Tuning a minibinder against a putative nucleotidyltransferase

The target is a putative nucleotidyltransferase from Parvibacter caecicola, and the sequence used may cover just one domain of the protein.

Target sequence: MENRTSKNTLINPAAADLRIPLSLLESVVNAITVAVPTDSIYIFGSYARGEERPSSDVDIMVITEDDKERPLRYATKASTSISRLMFNAGFDYDLLTRPREDYLERQRRRTTVDYAIANEGVKIYG

The starting design is a helical minibinder of 90 residues: MSEEKEKELEKELEEIEKEFEEIDSLPSDEDIEKKLDKIEDLLESLIDEIVKDPDLYKKAGFIVMRPEKNLFKQFLLEVEEKLEEKEEKQ

This is the structural model for those sequences.
């Protein structure tokens, strides 16, 4: 019998490079992908750079498949889906959302968070 | 500028935060979706007001600096990006 996290194909191998429990990241990816139409998920900021401290927030960017709902609405849904998971694991976090087409456009500008994610982010899903 | 507008902004932000806090106690998904629709409408209206009067953004950012709710982080990002777009077109 296969030992499944029920979504063993959802999380990218790069997630194991983060100093965040892999099982937590698997649960986070599962919750977010159920809650919103998800293209990809990145961890960015200090955790992606390996510079995190115990007080650091886990910075999460969810790239959504569409813009049928506003990014604010998607961010609320995604954050609500993981808030207890992150609280119980002892991690503070910040979660942002961006439609895929906007992410692709904005990542070309060096001053955007999208550029930073494209260059330093760890893609944990998609 | 107006201290009255600043106090109105602060009241609106506090109302939005309170509405968000009530979500956890709502009995049904339908009630939750209605609450989110109301919150979204309030935030979109607020974004429009701040974009029209960038001095309000300085006050708004100070008032909501370090919000504990993830909603305010996405909201602040959207405000900043819309203000940047407005400045680039001028």
């Amino acid at each position: 019998m296969e030992n499944r996290t029920s979504k063993n194909t959802l999380i990218n191998p790069a997630a194991a490079d983060l100093r965040i429990p892999l099982s937590l990241l698997e649960s986070v990816v599962n919750a977010i992908t159920v809650a919103v139409p998800t293209d990809s998920i990145y961890i960015f900021g200090s955790y992606a750079r390996g510079e995190e401290r115990p007080s650091s927030d886990v910075d999460i960017m969810v790239i959504t498949e569409d813009d049928k709902e506003r990014p604010l609405r998607y961010a609320t849904k995604a954050s609500t889906s993981i808030s207890r998971l992150m609280f119980n694991a002892g991690f503070d976090y910040d979660l942002l959302t961006r439609p895929r087409e906007d992410y692709l456009e904005r990542q070309r500008r060096r001053t955007t968070v999208d550029y930073a994610i494209a260059n330093e982010g760890v893609k944990i899903y998609g | 500028m107006s201290e009255e507008k600043e106090k109105e902004l602060e009241k609106e932000l506090e109302e939005i935060e309170k509405e968000f806090e009530e979500i956890d106690s709502l009995p049904s998904d339908e009630d939750i979706e209605k609450k989110l629709d109301k919150i979204e409408d309030l935030l979109e209206s607020l974004i429009d007001e701040i974009v029209k009067d960038p001095d309000l953004y300085k006050k708004a950012g100070f008032i909501v600096m370090r919000p504990e709710k993830n909603l305010f982080k996405q909201f602040l990002l959207e405000v900043e990006e819309k203000l940047e777009e407005k400045e680039e077109k001028q």

The target's site combines a helical stretch from Pro71 to Arg84 with a strand from Tyr93 to Arg98. It is rich in basic residues, including Arg70, Arg73, Lys77, Arg98 and Arg106, with nonpolar patches at Leu72 and Leu96. The binder meets it mainly through its second and fourth helices.

All structures and outcomes here come from computation, and none was measured in the laboratory. Each variant is built on the current lead, initially the starting design, and compared with it. Mutations always refer to the binder.

Variant 1. D37N/E88D ranks lower than the starting design. Asp37 in helix 2 forms a salt bridge with the target's Arg73, and Glu88 in helix 4 forms one with its Arg109. Asparagine removes the charge at 37, while aspartate shortens the reach at 88. The model cannot place this variant reliably, so its new contacts are unknown.

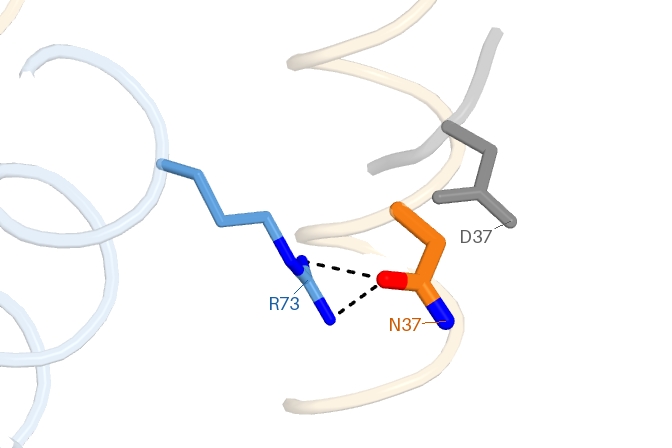
D37N beside Arg73, with the old side chain gray, the new one orange and target residues blue. Here and below, any dashes link polar atoms that lie close in one sampled model; some don't hold up in repeat predictions, and the text doesn't count them.

Variant 2. F20S/L43F leaves predicted affinity about the same, and the lead is unchanged. In helix 1, serine gives up Phe20's contact with the target's Thr76. In helix 2, Phe43 rests against the target's Leu72 as leucine did, while the binder's Leu71 moves from Leu72 to Thr76. Both mutations could be neutral, or their effects could cancel.

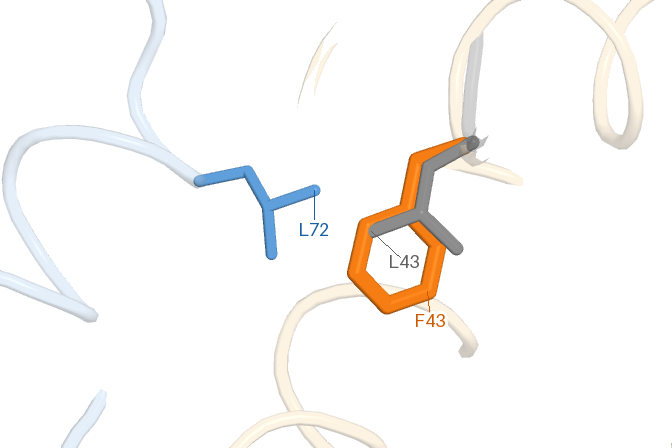
L43F beside the target's Leu72.

Variant 3. With E40R/E44T, computed binding goes down. Both glutamates lie in helix 2 and pair with the target's Arg70, and Glu40 also reaches its Arg73. No dependable bound structure emerges. Arginine at 40 would face like charges, a plausible cause, though the threonine may contribute too.

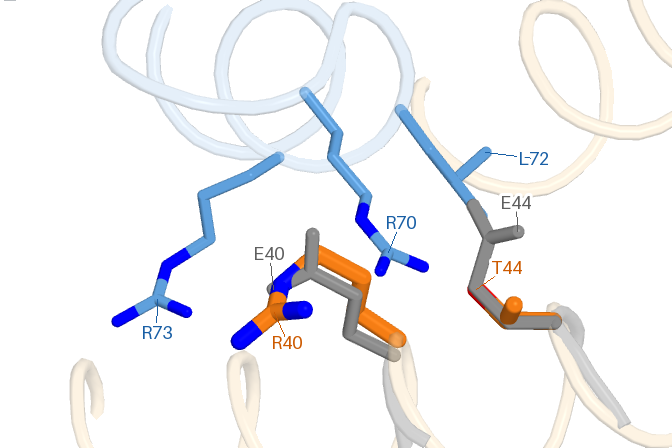
E40R/E44T laid onto the earlier design's pose, near the target's Arg70, Leu72 and Arg73.

Variant 4. E33Y/L77N is less likely to bind, by the model. Glu33 in helix 2 bridges to the target's Arg73 and Lys77, and Leu77 in helix 4 lies against its Leu96. The variant removes a matched charge and puts a polar amide on a nonpolar patch. Either could explain why its placement becomes uncertain.

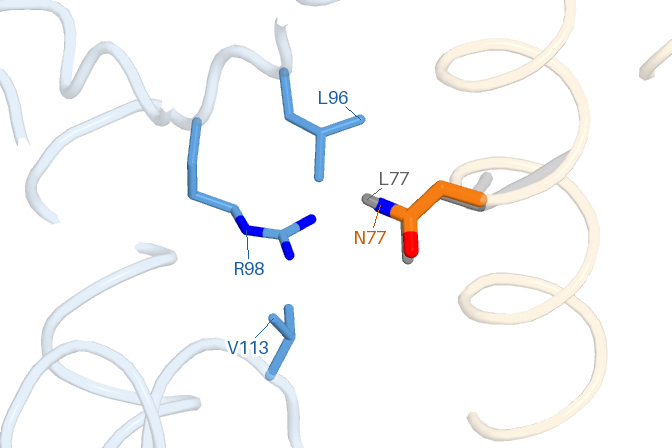
L77N near the target's Leu96, Arg98 and Val113.

Variant 5. L36Y/Q74H gives a predicted loss. Leu36 in helix 2 touches the target's Arg73 and Thr76. Gln74 in helix 4 nestles among the target's Pro71, Leu72, Ala75 and Leu96 and hydrogen bonds to the backbone of Thr97. Rigid rings may fit these spaces poorly, but the model offers no trustworthy complex to inspect.

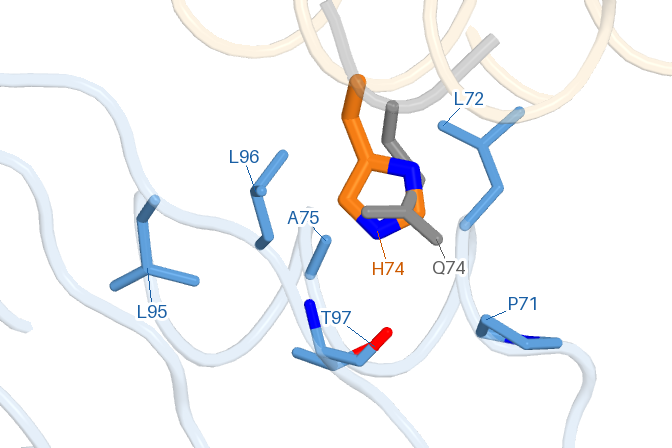
Q74H among the target's Pro71, Leu72, Ala75, Leu95, Leu96 and Thr97.

Variant 6. For E33W/E88Q, predicted affinity is lower, and the binding mode is unresolved. Neither replacement carries a charge, so neither can maintain the salt bridges from Glu33 to the target's Arg73 and Lys77 or from Glu88 to its Arg109.

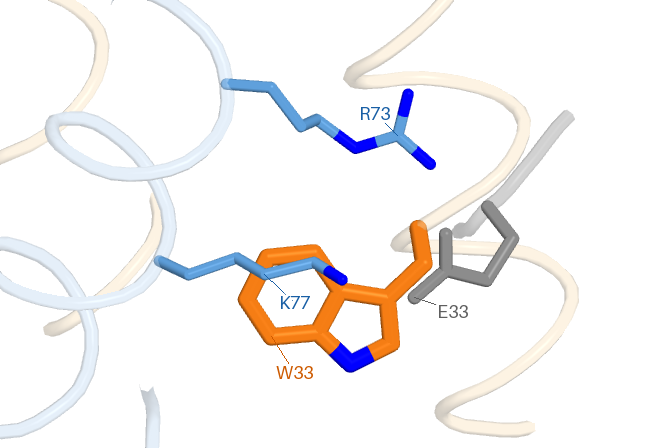
E33W laid onto the earlier design's pose, beside the target's Arg73 and Lys77.

Variant 7. E40K/E88R ranks lower. Glu40 pairs with the target's Arg70 and Arg73, and Glu88 with its Arg109, so both mutations turn attraction into likely repulsion. The model finds no convincing arrangement, as with the earlier positive charge at 40.

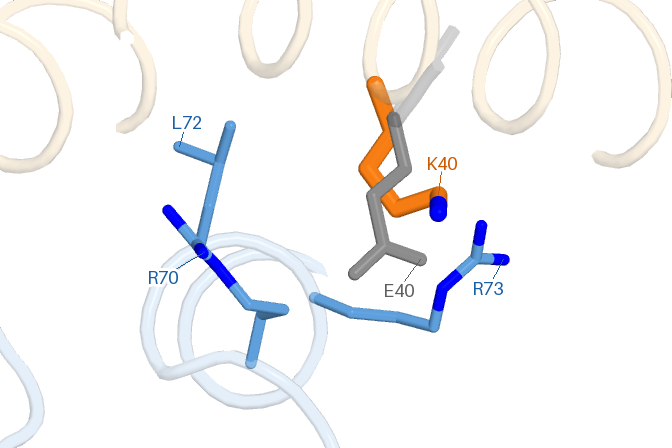
E40K near the target's Arg70, Leu72 and Arg73.

Variant 8. Computed binding goes down with L36R/E81F, and the docking is unreliable. Arginine replaces a leucine lying against the target's Arg73, bringing like charges together. Glu81 in helix 4 sits near the target's acidic Asp114, but also forms salt bridges with its Arg98 and Arg106. Phenylalanine would relieve that repulsion only by giving up the bridges.

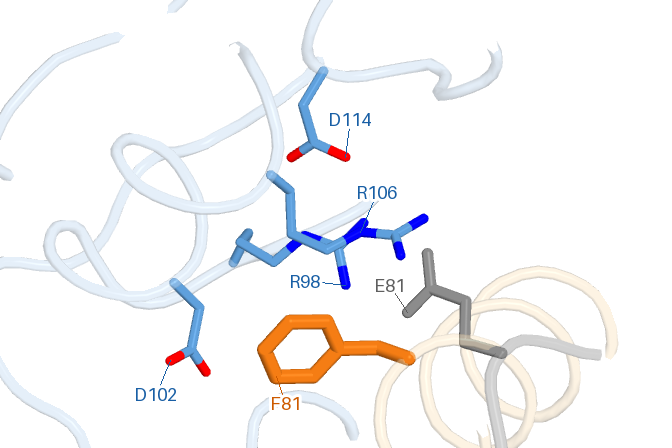
E81F near the target's Arg98, Asp102, Arg106 and Asp114.

Variant 9. L36F/Q74F is a predicted loss, again without a credible complex. Phenylalanine is bulkier than the leucine beside the target's Arg73 and Thr76, and cannot make glutamine's hydrogen bond to the target's Thr97. Rings at this pair of positions have now fared poorly twice, though the two sites remain confounded.

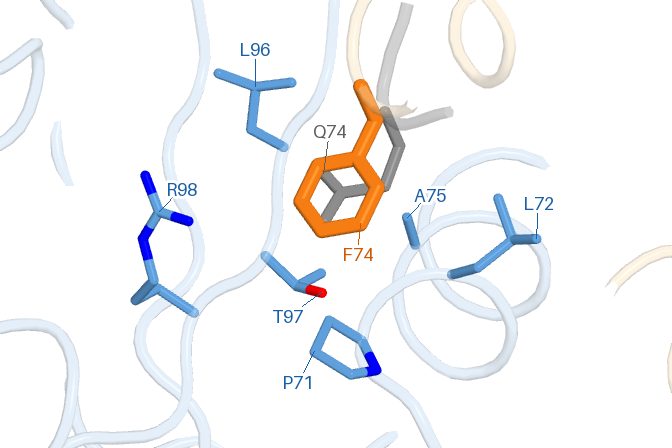
Q74F among the target's Pro71, Leu72, Ala75, Leu96, Thr97 and Arg98.

Variant 10. By the model, E33Y/N70M is less likely to bind. Asn70 in helix 4 touches the target's Ser79 and Leu95 and hydrogen bonds to the Leu95 backbone, which methionine's side chain cannot do. The variant's position on the target is uncertain. Because Glu33 loses its charge too, this says little about position 70 alone.

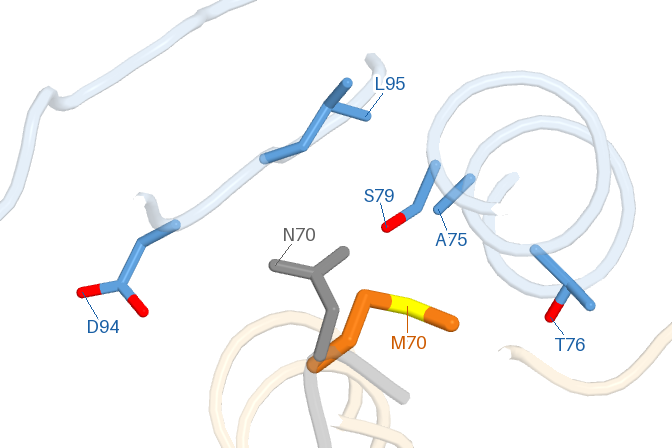
N70M near the target's Ala75, Thr76, Ser79, Asp94 and Leu95.

Variant 11. N70G/K73G brings a large predicted gain and becomes the current lead. Asn70's hydrogen bond to the target's Leu95 disappears, as does the salt bridge from Lys73, also in helix 4, to its Asp94. The glycines only graze the target's strand between Tyr93 and Leu96. Elsewhere, the binder's Ile23 gains contact with the target's Thr80, and Glu88 lets go of Arg109. The contacts alone do not explain so large a change. Glycine usually destabilizes a helix, but here removing side chains may let the helix seat better against the strand.

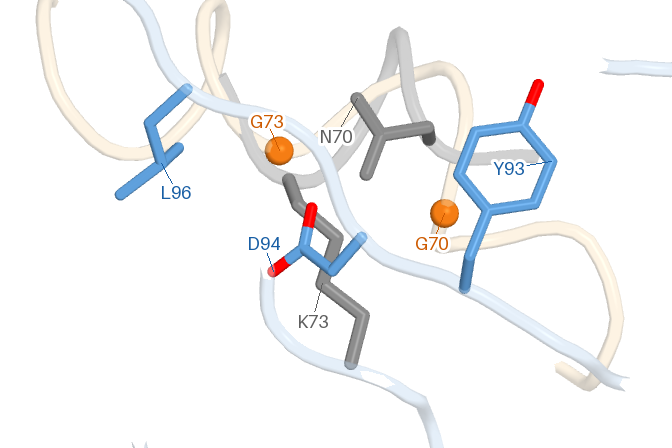
N70G/K73G with the old binder laid onto the new pose, beside the target's Tyr93, Asp94 and Leu96.

Variant 12. D24M/L71F ranks lower than the new lead. Asp24 in helix 1 only brushes the target's Ser83 and Arg84, whereas methionine lies against both, with a backbone hydrogen bond to Arg84. Phe71 in helix 4 skims the target's Ser79 and loses leucine's slight touch on Tyr93. The binder's Glu85 also gains a salt bridge to the target's Arg106. These added contacts do not account for the predicted loss.

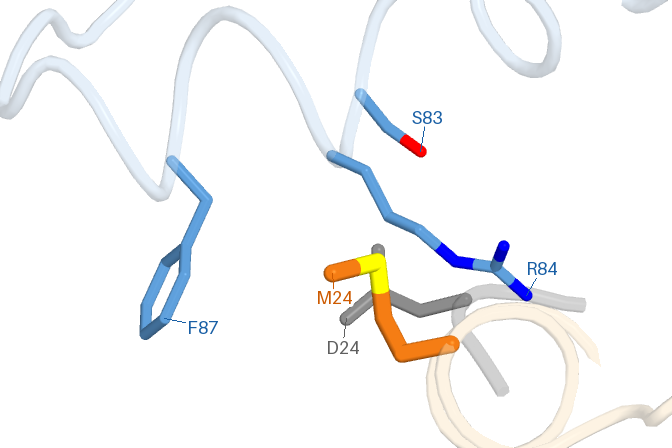
D24M near the target's Ser83, Arg84 and Phe87.

Variant 13. With K7E/L43F, predicted affinity is higher, and this variant takes over as lead. Position 7 in helix 1 makes no lasting contact with the target before or after. Phe43 keeps leucine's contact with the target's Leu72, while the binder's Phe20 gains the target's Ser79 and Ser83, and its Ile39 gains Thr76. The larger ring may adjust how the helices sit, and the added negative charge may suit a basic site. L43F brought no net change alongside F20S, so its effect may depend on context.

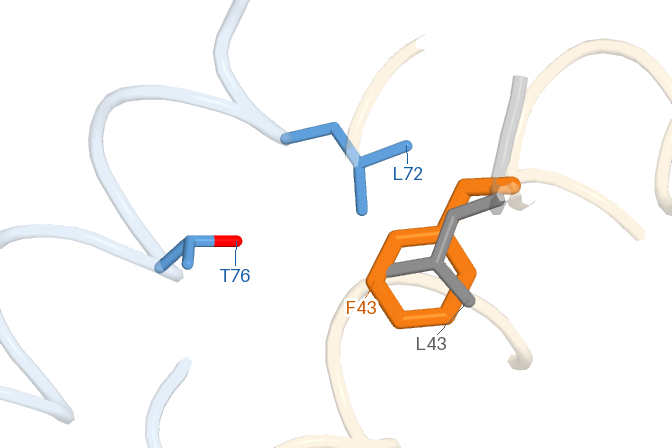
L43F beside the target's Leu72 and Thr76.

Variant 14. Computed binding goes down sharply with E44Q/F75Y. Gln44 trades the salt bridge to the target's Arg70 for a hydrogen bond, and Tyr75 in helix 4 remains at the fringe of its Leu72. Some contacts appear, such as binder Leu36 against target Arg73, but the newly gained ones from Phe20 to Ser83 and Ile39 to Thr76 vanish. Added polarity near Leu72 may disturb the packing, though neither mutation is isolated.

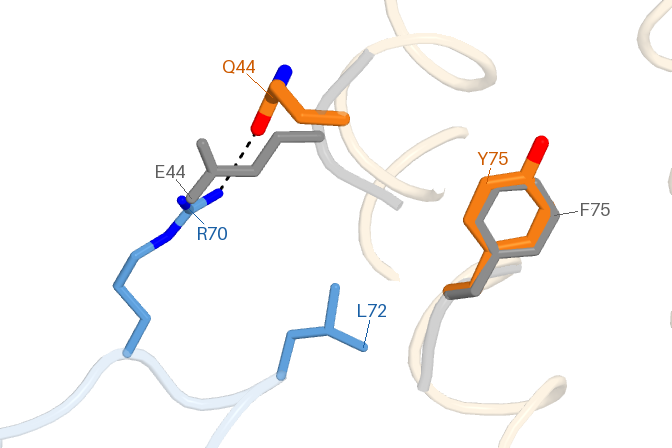
E44Q/F75Y near the target's Arg70 and Leu72.

Variant 15. E40L/I47M ranks far lower and cannot be docked with confidence. Leucine cannot keep Glu40's salt bridge with the target's Arg73, while Ile47, further along helix 2, has only a glancing contact with its Leu72. The lost charge is the more obvious suspect, although methionine could disturb the binder's own packing.

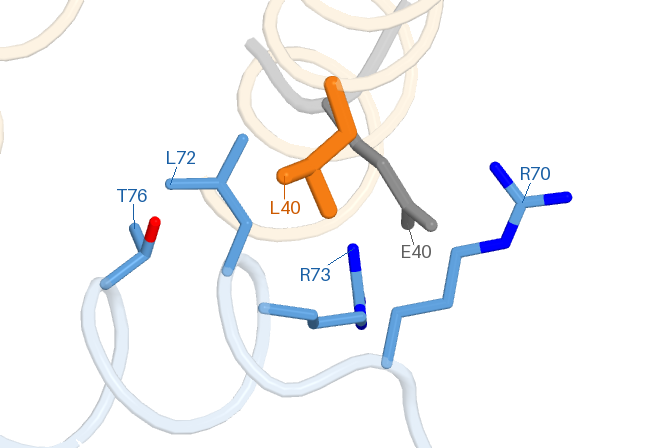
E40L near the target's Arg70, Leu72, Arg73 and Thr76.

Variant 16. I23V/G73L is much less likely to bind, by the model, and has no well-defined bound position. Valine shortens the helix 1 side chain that meets the target's Thr80. Leucine restores bulk where Gly73 passes the target's Asp94 and Leu96. Crowding there would fit the earlier predicted gain with glycines, but the valine may share responsibility.

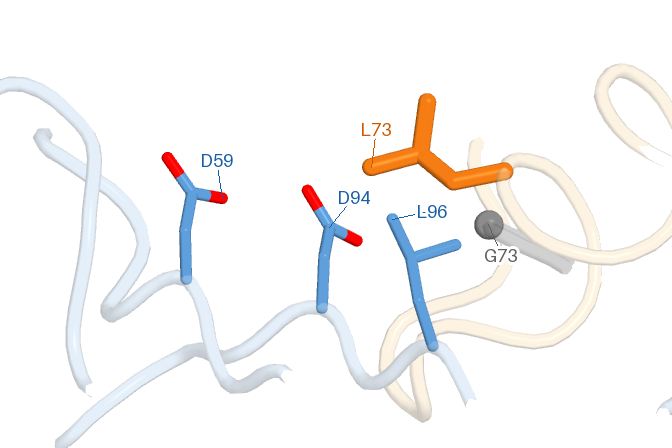
G73L near the target's Asp59, Asp94 and Leu96.

Variant 17. E44L/K58E yields a predicted gain and is carried forward. Leu44 gives up the salt bridge to the target's Arg70 but still lies along that side chain, and now reaches its Leu72 too. Position 58 in helix 3 stays clear of the target, though it makes the binder more negative. Threonine and glutamine at 44 both came in lower-ranked variants, suggesting that the salt bridge can be spared when nonpolar packing replaces it.

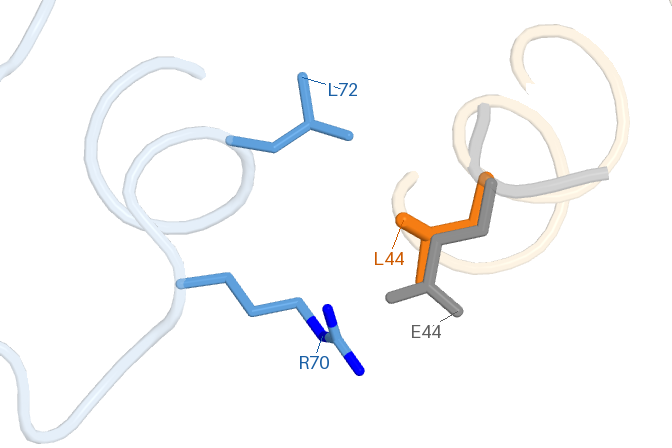
E44L beside the target's Arg70 and Leu72.

Variant 18. Predicted affinity is lower for E40T/S45K. Thr40 exchanges the salt bridges to the target's Arg70 and Arg73 for contact with its Leu72 and Arg73 and a hydrogen bond to Thr76. Position 45 in helix 2 does not engage the target in either form. The binder shifts, with its Asp29 and Asp41 pairing with the target's Arg84 and Arg73, respectively, while Phe20 leaves Ser79, Thr80 and Ser83. The new pairs apparently do not compensate.

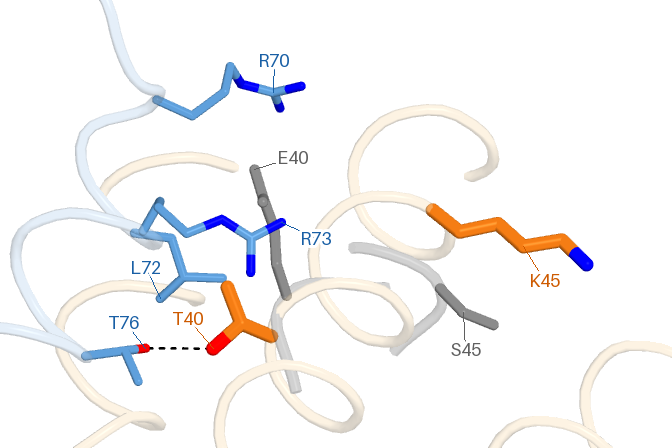
E40T/S45K near the target's Arg70, Leu72, Arg73 and Thr76.

The best design overall is variant 17, which carries K7E/L43F/E44L/K58E/N70G/K73G. It ranks far higher than the start, and its interface is predicted with confidence.

Final sequence: MSEEKEEELEKELEEIEKEFEEIDSLPSDEDIEKKLDKIEDLFLSLIDEIVKDPDLYEKAGFIVMRPEKGLFGQFLLEVEEKLEEKEEKQ

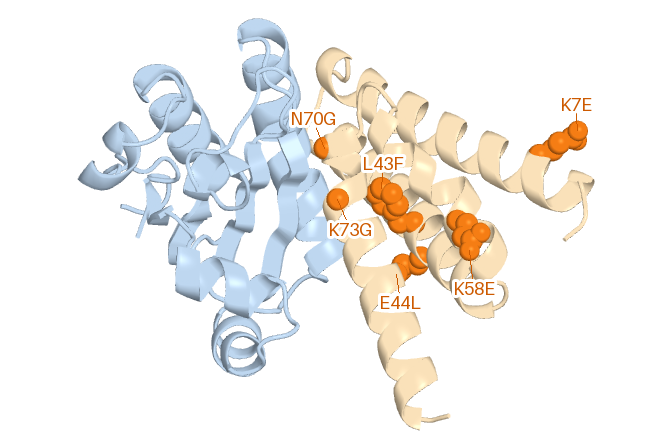
The whole final complex, with the target pale blue, the binder pale orange and side chains that differ from the start as orange spheres.

The predictions favor a binder that answers this target's basic residues with acids. Glu33, Asp37 and Glu40 surround the target's Arg73, with Glu33 also reaching Lys77 and Glu40 reaching Arg70. Glu81 pairs with the target's Arg98 and Arg106, and Asp24 with its Arg84. Glu40 has the most consistent support, since every variant replacing it ranks lower. Glu88's salt bridge appears dispensable.

Between these charges, the model favors nonpolar side chains: Phe43 and Leu44 at the target's Leu72, Leu36 and Ile39 at Thr76, Phe20 and Ile23 around Thr80, and Leu77 at Leu96 and Val113. Along the target's strand, it prefers glycines at binder positions 70 and 73, with Gln74 retained to hydrogen bond to the Thr97 backbone.

The changes to avoid, on these predictions, are lost acids at binder positions 33 and 40, positive charges facing the target's arginines, rings at 36 and 74, and renewed bulk at 73. Because mutations always came in pairs, each single-position preference remains an inference.